Two tryptophans on a helical surface, flanked by charged and polar side chains, pose a double problem: a binder has to cover broad, greasy rings while leaving the neighbouring polar groups with partners or with water. Here that surface belonged to DNA polymerase III subunit psi from Shewanella, and the binder was a nanobody.

Target sequence: MNSYLHAMGITEWQPKSAQITEGLWLLSDNSAEVSLEHPLVQEVLKLLDVDSRDCQIASSDTAAKIASANVLWDMRAQAQTGRLRSQPLPMLCQSAQGKRDLWQQIWQLQVQQQQ

Starting nanobody: EVQLVESGGGLVQAGGSLRLSCAASGSISDSLFLRWYRQAPGKQRELVASIFDGDNTLYVDSVKGRFTISRDNAENTLYLQMNSLKPEDTAVYYCWDLDFINDEFHYWGQGTQVTVSS

Backbone model:
Amino acid sequence: MNSYLHAMGITEWQPKSAQITEGLWLLSDNSAEVSLEHPLVQEVLKLLDVDSRDCQIASSDTAAKIASANVLWDMRAQAQTGRLRSQPLPMLCQSAQGKRDLWQQIWQLQVQQQQ
Amino acid sequence: EVQLVESGGGLVQAGGSLRLSCAASGSISDSLFLRWYRQAPGKQRELVASIFDGDNTLYVDSVKGRFTISRDNAENTLYLQMNSLKPEDTAVYYCWDLDFINDEFHYWGQGTQVTVSS
Repeated sequence: MNSYLHAMGITEWQPKSAQITEGLWLLSDNSAEVSLEHPLVQEVLKLLDVDSRDCQIASSDTAAKIASANVLWDMRAQAQTGRLRSQPLPMLCQSAQGKRDLWQQIWQLQVQQQQ
Repeated sequence: EVQLVESGGGLVQAGGSLRLSCAASGSISDSLFLRWYRQAPGKQRELVASIFDGDNTLYVDSVKGRFTISRDNAENTLYLQMNSLKPEDTAVYYCWDLDFINDEFHYWGQGTQVTVSS
């Protein structure tokens, strides 16, 4: 059952999907494009004071199951979740504006932590 | 490649002041993130202060109200004004520049020693 059927007052039974509610996740459309050893990834994690050993990478069906609160960085083309959002890593690495937008998000997170 | 050179360190008594400078060989006007870090003997390098996008600043709690980070784009220099110095401020101080334009993500300075005697 989807949400618009529910809004019309029609209740459709659905099994409750398992969600992943632990850990810190980096999301990608293609996990082969992202590595915790990638220099840009390491720099972002360092700026956030996050240990890479606490992070995992997810794509495809696994990414769809991860609770939004556990998404650290969403690098999917249609990124809609996470504390940080950017275009896919290969495109981000070629984009000065993409990196500028990412640094601005990191700064805003740091401002929130100081308050 | 940008080179960063810190200066202005030295020996000072507790309660005293120092002003650190970080001269850059390239322009810092395009840098979005500039930071001071410090490293005490036997400890990990730690953040002290950040400046973002001109005049937005953040400080770690241990230096709030005592230290002021600033920059002068015309002189191509980052500053750290340190007042009310304490012995625990003793460390090598490094400036750090985040450079996203040249595919180098950041640069470190060589460091300047600050020693605060009791």

All structures and binding effects described here were computed, not measured. Residues are numbered sequentially along each chain, without an antibody numbering scheme.

In the starting model, the binder's CDR1 and CDR2 loops lay against target Trp103 and Trp107, while CDR3 reached from Trp103 across to target Pro39, Leu40 and Glu43. Each variant was made from, and compared with, the best design so far, called the parent.

## Variant 1: L98G/F105E

L98G/F105E was predicted to be harmful and was dropped. In the parent, binder Leu98 rested on target Trp103, and binder Phe105 covered target Pro39, Leu40 and Glu43. The variant could not be placed reliably. Glycine removed a hydrophobic side chain, and glutamate may have been repelled by target Glu43, so either edit could have been responsible.

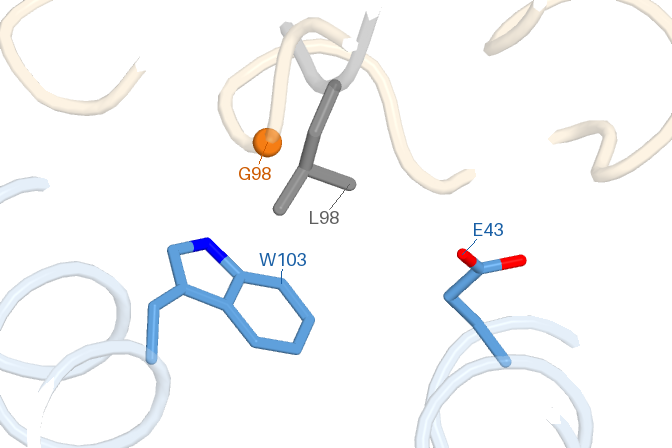
L98G beside target Glu43 and Trp103, with the old side chain in gray, the new residue in orange and the target's residues in blue. These views use one predicted model apiece and draw its polar contacts as dashes; only those that persist from model to model count as bonds in the text.

## Variant 2: L32Y/F52N

L32Y/F52N came out ahead in the prediction and became the parent. Binder Leu32 had touched only target Arg100, whereas tyrosine also reached target Trp103 and Gln104. Binder Phe52 had covered those two residues and target Trp107; asparagine kept only Trp107. In effect, an aromatic ring moved from CDR2 to CDR1, where it may have fitted better. Binder Phe33 also gained contact with target Leu47.

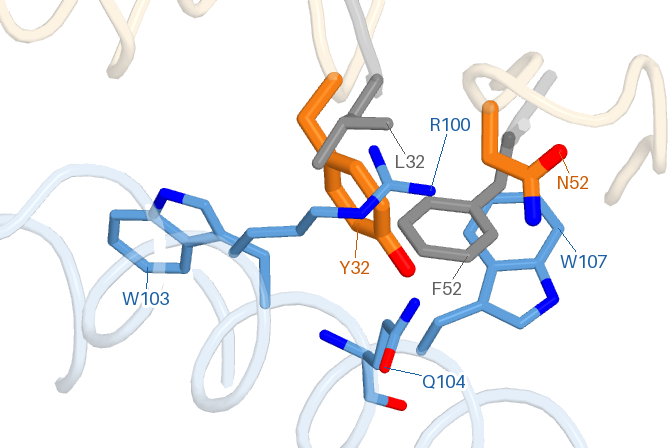
L32Y/F52N with target Arg100, Trp103, Gln104 and Trp107.

## Variant 3: R35Y/L98A

R35Y/L98A left predicted affinity about unchanged, so the parent stayed. Binder Arg35 had grazed target Leu47 and Gln110; tyrosine packed against target Leu47 and Trp103 and hydrogen-bonded to the latter, which binder Ala98 still touched. The nanobody shifted, making new contacts but losing others, including the salt bridge from binder Asp53 to target Arg100. These changes may have cancelled out.

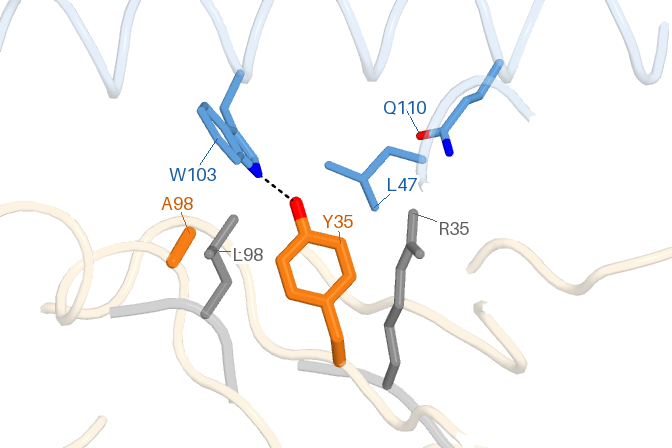
R35Y/L98A with target Leu47, Trp103 and Gln110.

## Variant 4: Y32H/D53A

Y32H/D53A brought a predicted loss and was set aside. No dependable pose emerged. Histidine offered a smaller ring where binder Tyr32 had spanned target Arg100, Trp103 and Gln104, and alanine could not replace the salt bridge from binder Asp53 to that arginine. Both edits plausibly weakened the hold on the same patch.

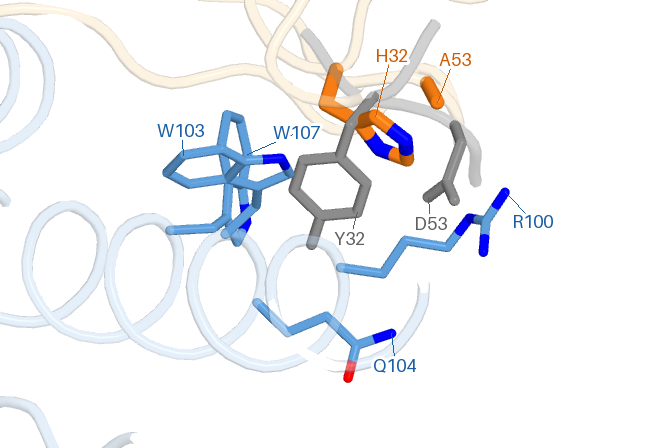
Y32H/D53A with target Arg100, Trp103, Gln104 and Trp107.

## Variant 5: L98F/F105L

L98F/F105L was predicted to be harmless but no improvement, and was not kept. Binder Phe98 retained leucine's contact with target Trp103 and added target Glu43 and Leu47. Binder Leu105, however, gave up phenylalanine's packing against target Pro39, Leu40 and Glu43. Extra burial at one position seems to have paid for the loss at the other.

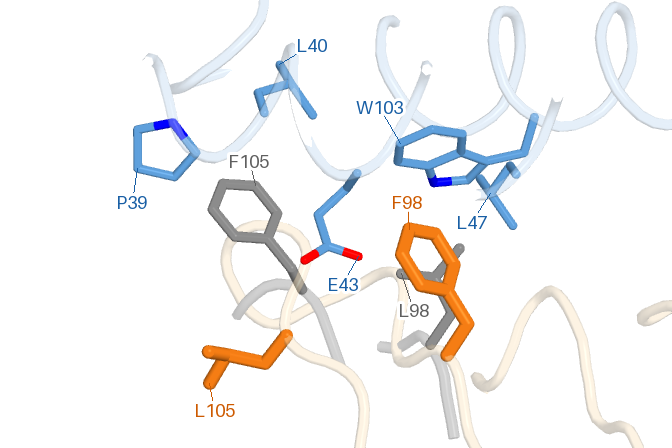
L98F/F105L with target Pro39, Leu40, Glu43, Leu47 and Trp103.

## Variant 6: N52S/L98V

Predicted affinity decreased with N52S/L98V, and the parent stood. The edits shortened binder Asn52, which had met target Trp107, and binder Leu98, which had met target Trp103. The resulting pose was uncertain. Size at position 98 was an incomplete explanation, since the still smaller alanine had been tolerated alongside R35Y.

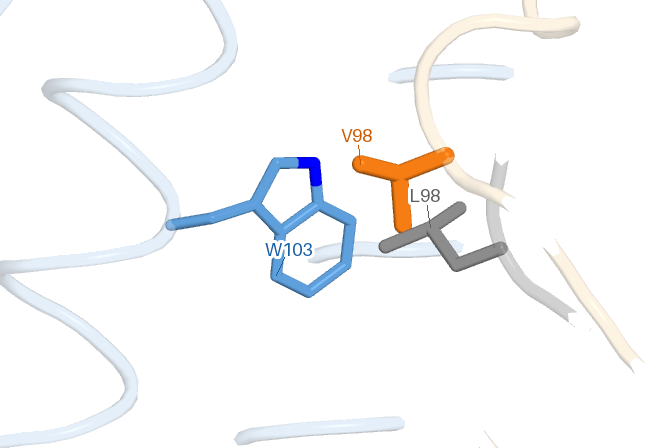
L98V beside target Trp103.

## Variant 7: F100Y

F100Y gave a predicted gain and was carried forward. Binder Phe100 had only skimmed target Ala96, Lys99 and Arg100, but tyrosine packed against all of them and target Trp103. Neighbouring binder Asp99 gained a backbone hydrogen bond to that tryptophan. As the sole edit, the added hydroxyl earned the credit, perhaps because a more polar ring settled better beside charged residues.

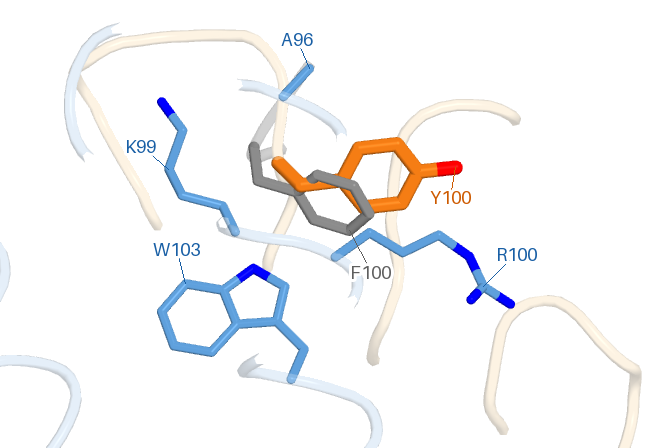
F100Y with target Ala96, Lys99, Arg100 and Trp103.

## Variant 8: N52S/I101F

N52S/I101F came out far behind in the prediction and was discarded. Binder Ser52 still met target Trp107, and binder Phe101 packed against target Ala96, which isoleucine had merely brushed. But the pose moved: binder Tyr32 exchanged its contact with target Gln104 for a hydrogen bond to the Ala96 backbone, and binder Phe33 and Leu98 both left target Leu47. The local gains probably cost too much packing elsewhere.

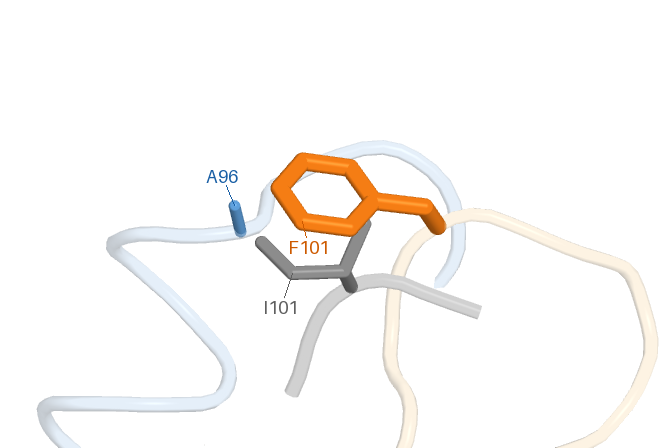
I101F beside target Ala96.

## Variant 9: Y59N/D99L

Y59N/D99L was predicted to be harmful and went no further. Backbone hydrogen bonds from binder Tyr59 to target Gln114 and from binder Asp99 to target Trp103 disappeared. So did the packing of binder Leu98 on target Leu47 and binder Tyr100 on target Arg100. Side chains influence loop shape, which may be how replacing them broke backbone bonds.

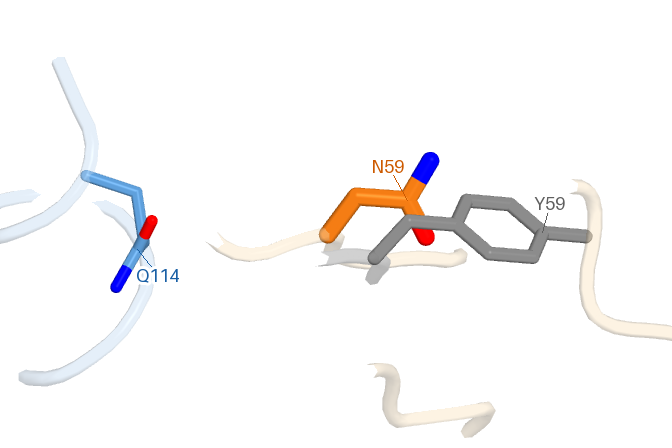
Y59N beside target Gln114.

## Variant 10: S50A/L58P

S50A/L58P caused a large predicted loss and was rejected. Binder Ser50 had touched target Trp107, while binder Leu58 had lain across target Trp107, Gln110, Val111 and Gln114. The variant had no trustworthy pose. Proline was the likelier culprit, as it lacks leucine's reach and constrains the backbone, but it was not tested alone.

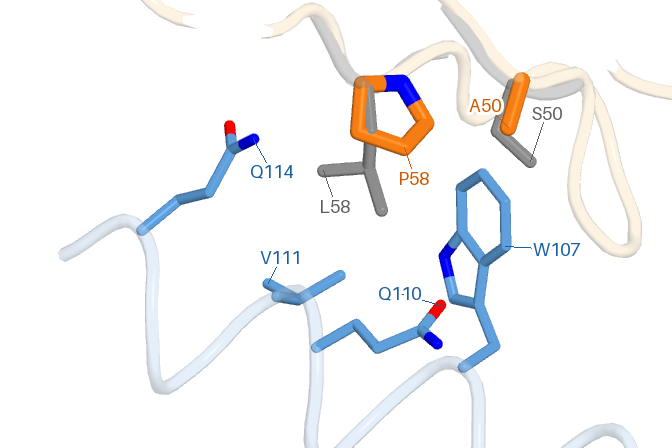
S50A/L58P laid onto the parent's pose, with target Trp107, Gln110, Val111 and Gln114.

## Variant 11: T57I/Y100I

With T57I/Y100I, predicted affinity decreased and the parent was retained. Binder position 57 stayed at the fringe of target Trp107. Binder Ile100 kept target Ala96, Lys99 and Trp103 but lost Arg100, suggesting that a branched side chain could not match the ring's span. Binder Asp99 also lost its backbone hydrogen bond, and binder Leu98 left target Leu47.

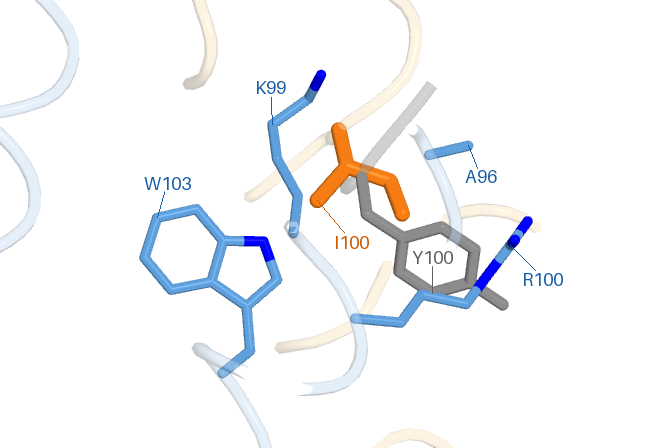
Y100I with target Ala96, Lys99, Arg100 and Trp103.

## Variant 12: I101S/H106S

I101S/H106S was predicted to be helpful, and both edits passed into the parent. Binder position 101 made only glancing contact before and after. Binder Ser106 kept histidine's hydrogen bond to target Glu43 without its packing. The contacts did not explain the gain, though replacing a poorly buried isoleucine with a polar residue may have contributed.

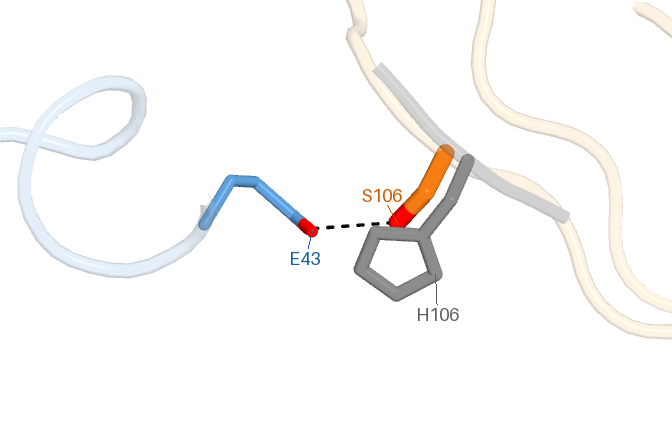
H106S beside target Glu43.

## Variant 13: N56L/Y59R

Predicted affinity decreased sharply with N56L/Y59R, which was dropped. Binder Leu56 lay against target Trp107 as asparagine had, and binder Arg59, like tyrosine in this parent, scarcely reached target Gln114. These similar contacts left the large loss unexplained.

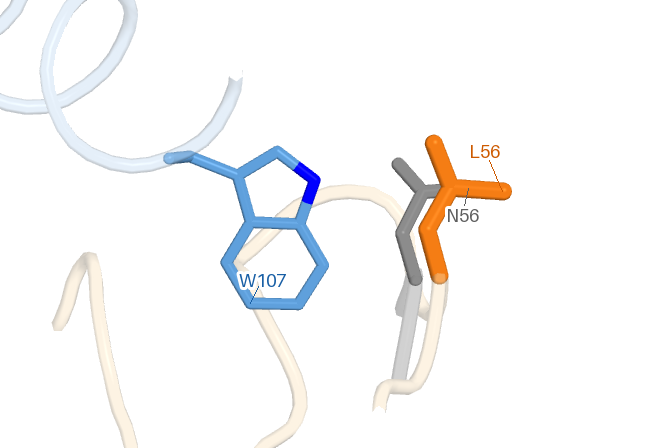
N56L beside target Trp107.

## Variant 14: L58P/Y100L

L58P/Y100L was predicted to be very harmful, leaving the parent in place. The model found no convincing placement. Binder Leu58 had covered the target helix from Trp107 to Gln114, and binder Tyr100 the stretch from Ala96 to Trp103, so the pair probably loosened both ends of the interface.

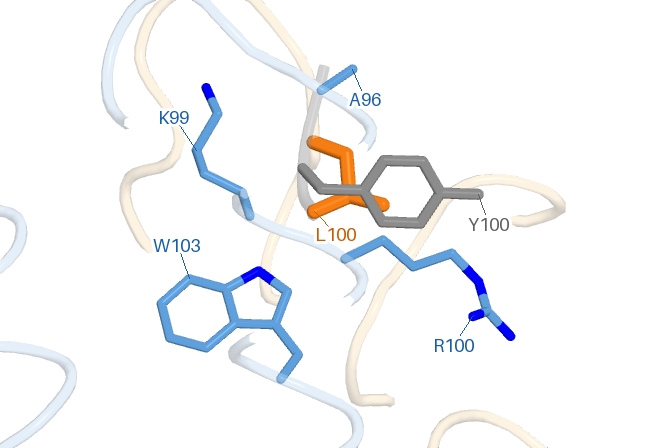
Y100L laid onto the parent's pose, with target Ala96, Lys99, Arg100 and Trp103.

## Variant 15: Y32N/F105I

Y32N/F105I fell far behind in the prediction and was not adopted. Binder Tyr32 had by now covered target Arg100, Trp103, Gln104 and Trp107, whereas asparagine made no lasting contact. Binder Leu98 and Asp99 lost contacts too. Binder Ile105 kept target Pro39 and Leu40 and added Glu43, so the missing tyrosine seemed the likelier cause.

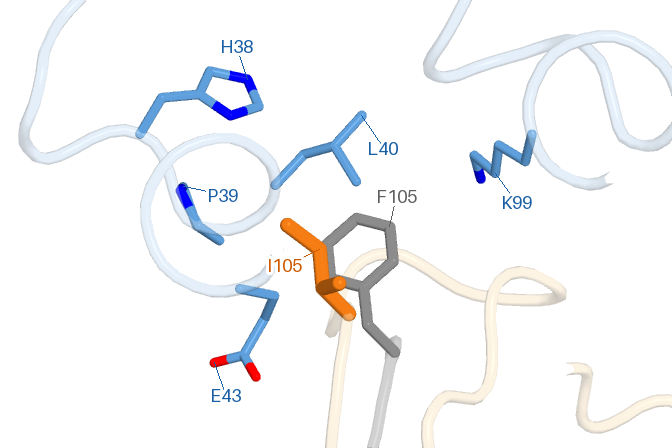
F105I with target His38, Pro39, Leu40, Glu43 and Lys99.

## Variant 16: N56D/F105Y

Predicted affinity increased with N56D/F105Y, making it the parent. Binder Asp56 stayed on target Trp107, and binder Tyr105 kept target Pro39 but released Leu40. Binder Glu104 now packed on both Pro39 and Leu40, and binder Ser106 added a backbone hydrogen bond to target Glu43. The benefit may have come from this resettling of CDR3, though neither edit was isolated.

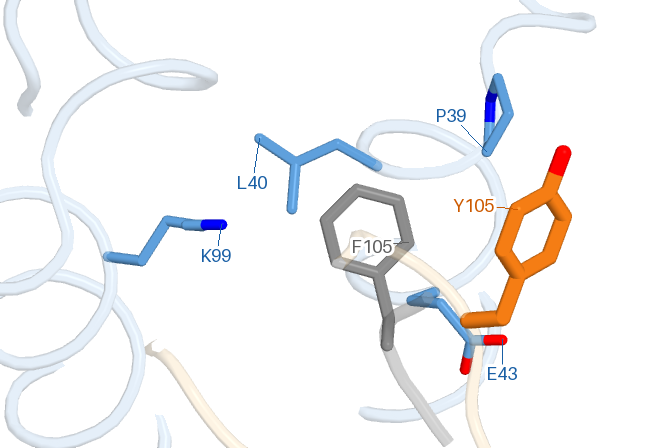
F105Y with target Pro39, Leu40, Glu43 and Lys99.

## Variant 17: D53E

D53E produced a large predicted loss and was rejected. Binder Asp53 had formed a salt bridge with target Arg100; glutamate, equally charged but one methylene longer, found no stable partner. Binder Tyr32, Asp99 and Tyr100 also lost contacts with target Trp107, Trp103 and Ala96, respectively. The bridge apparently depended on side-chain length as well as charge.

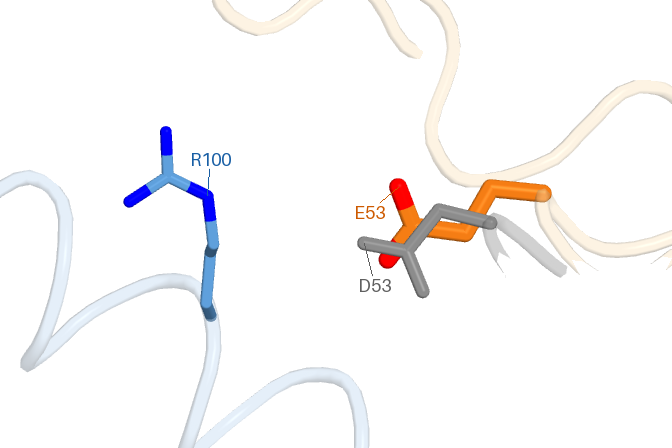
D53E beside target Arg100.

## Variant 18: Y32S/Y59L

Y32S/Y59L came out far behind in the prediction and was not kept. Neither new residue held on to the target, so binder Tyr32's broad packing and binder Tyr59's backbone bond to target Gln114 were gone. Binder Phe33 also slid from target Leu47 and Ile106 to Gln104. New hydrogen bonds from binder Ser50 and Asn52 apparently could not compensate.

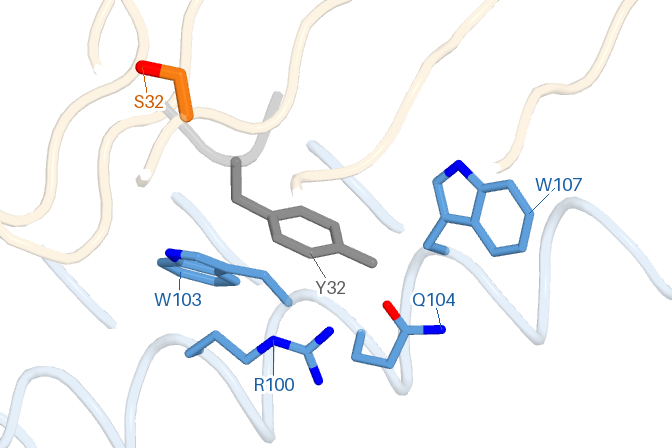
Y32S with target Arg100, Trp103, Gln104 and Trp107.

## The resulting design

The best design was variant 16, carrying L32Y/F52N/N56D/F100Y/I101S/F105Y/H106S. It came out far ahead of the starting nanobody in the prediction, with a confidently modelled interface.

Final sequence: EVQLVESGGGLVQAGGSLRLSCAASGSISDSYFLRWYRQAPGKQRELVASINDGDDTLYVDSVKGRFTISRDNAENTLYLQMNSLKPEDTAVYYCWDLDYSNDEYSYWGQGTQVTVSS

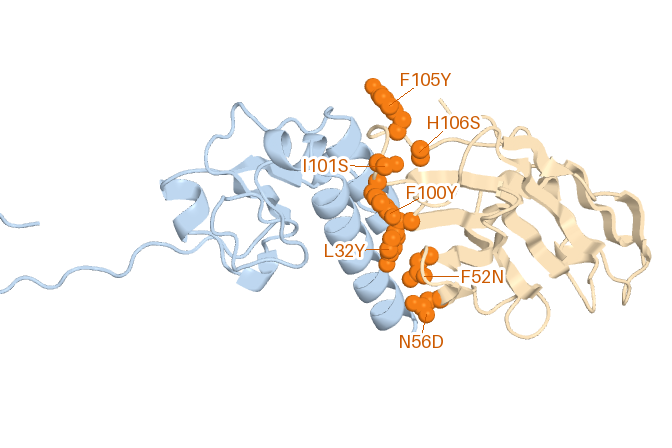
The whole final complex, with the target in pale blue, the binder in pale orange and the side chains that differ from the start as orange spheres.

## What this target wanted

The predictions favored broad cover of the helix bearing target Trp103 and Trp107. In the binder, that meant tyrosines at positions 32 and 100, supported by Phe33, which was never varied, and by leucine at 58. Tyr100 had the most direct evidence, having beaten phenylalanine in a single edit.

Around this core, the favored design placed polar binder groups precisely: aspartate at 53 against target Arg100, serine at 106 against target Glu43, and the backbones of Tyr59 and Asp99 against target Gln114 and Trp103. The unedited binder residues Arg35, Lys64 and Glu104 added polar links to target Gln110, Gln114 and Lys99. Binder positions 98 and 105 accepted some changes, with no simple rule of size.

The predictions argued against smaller residues at binder position 32, aliphatic ones at 100, proline at 58, serine at 52 and replacement of Tyr59 or Asp99, although each was tried only with a second edit. The clearest thing to avoid was lengthening binder Asp53 to glutamate, which alone caused a large predicted loss.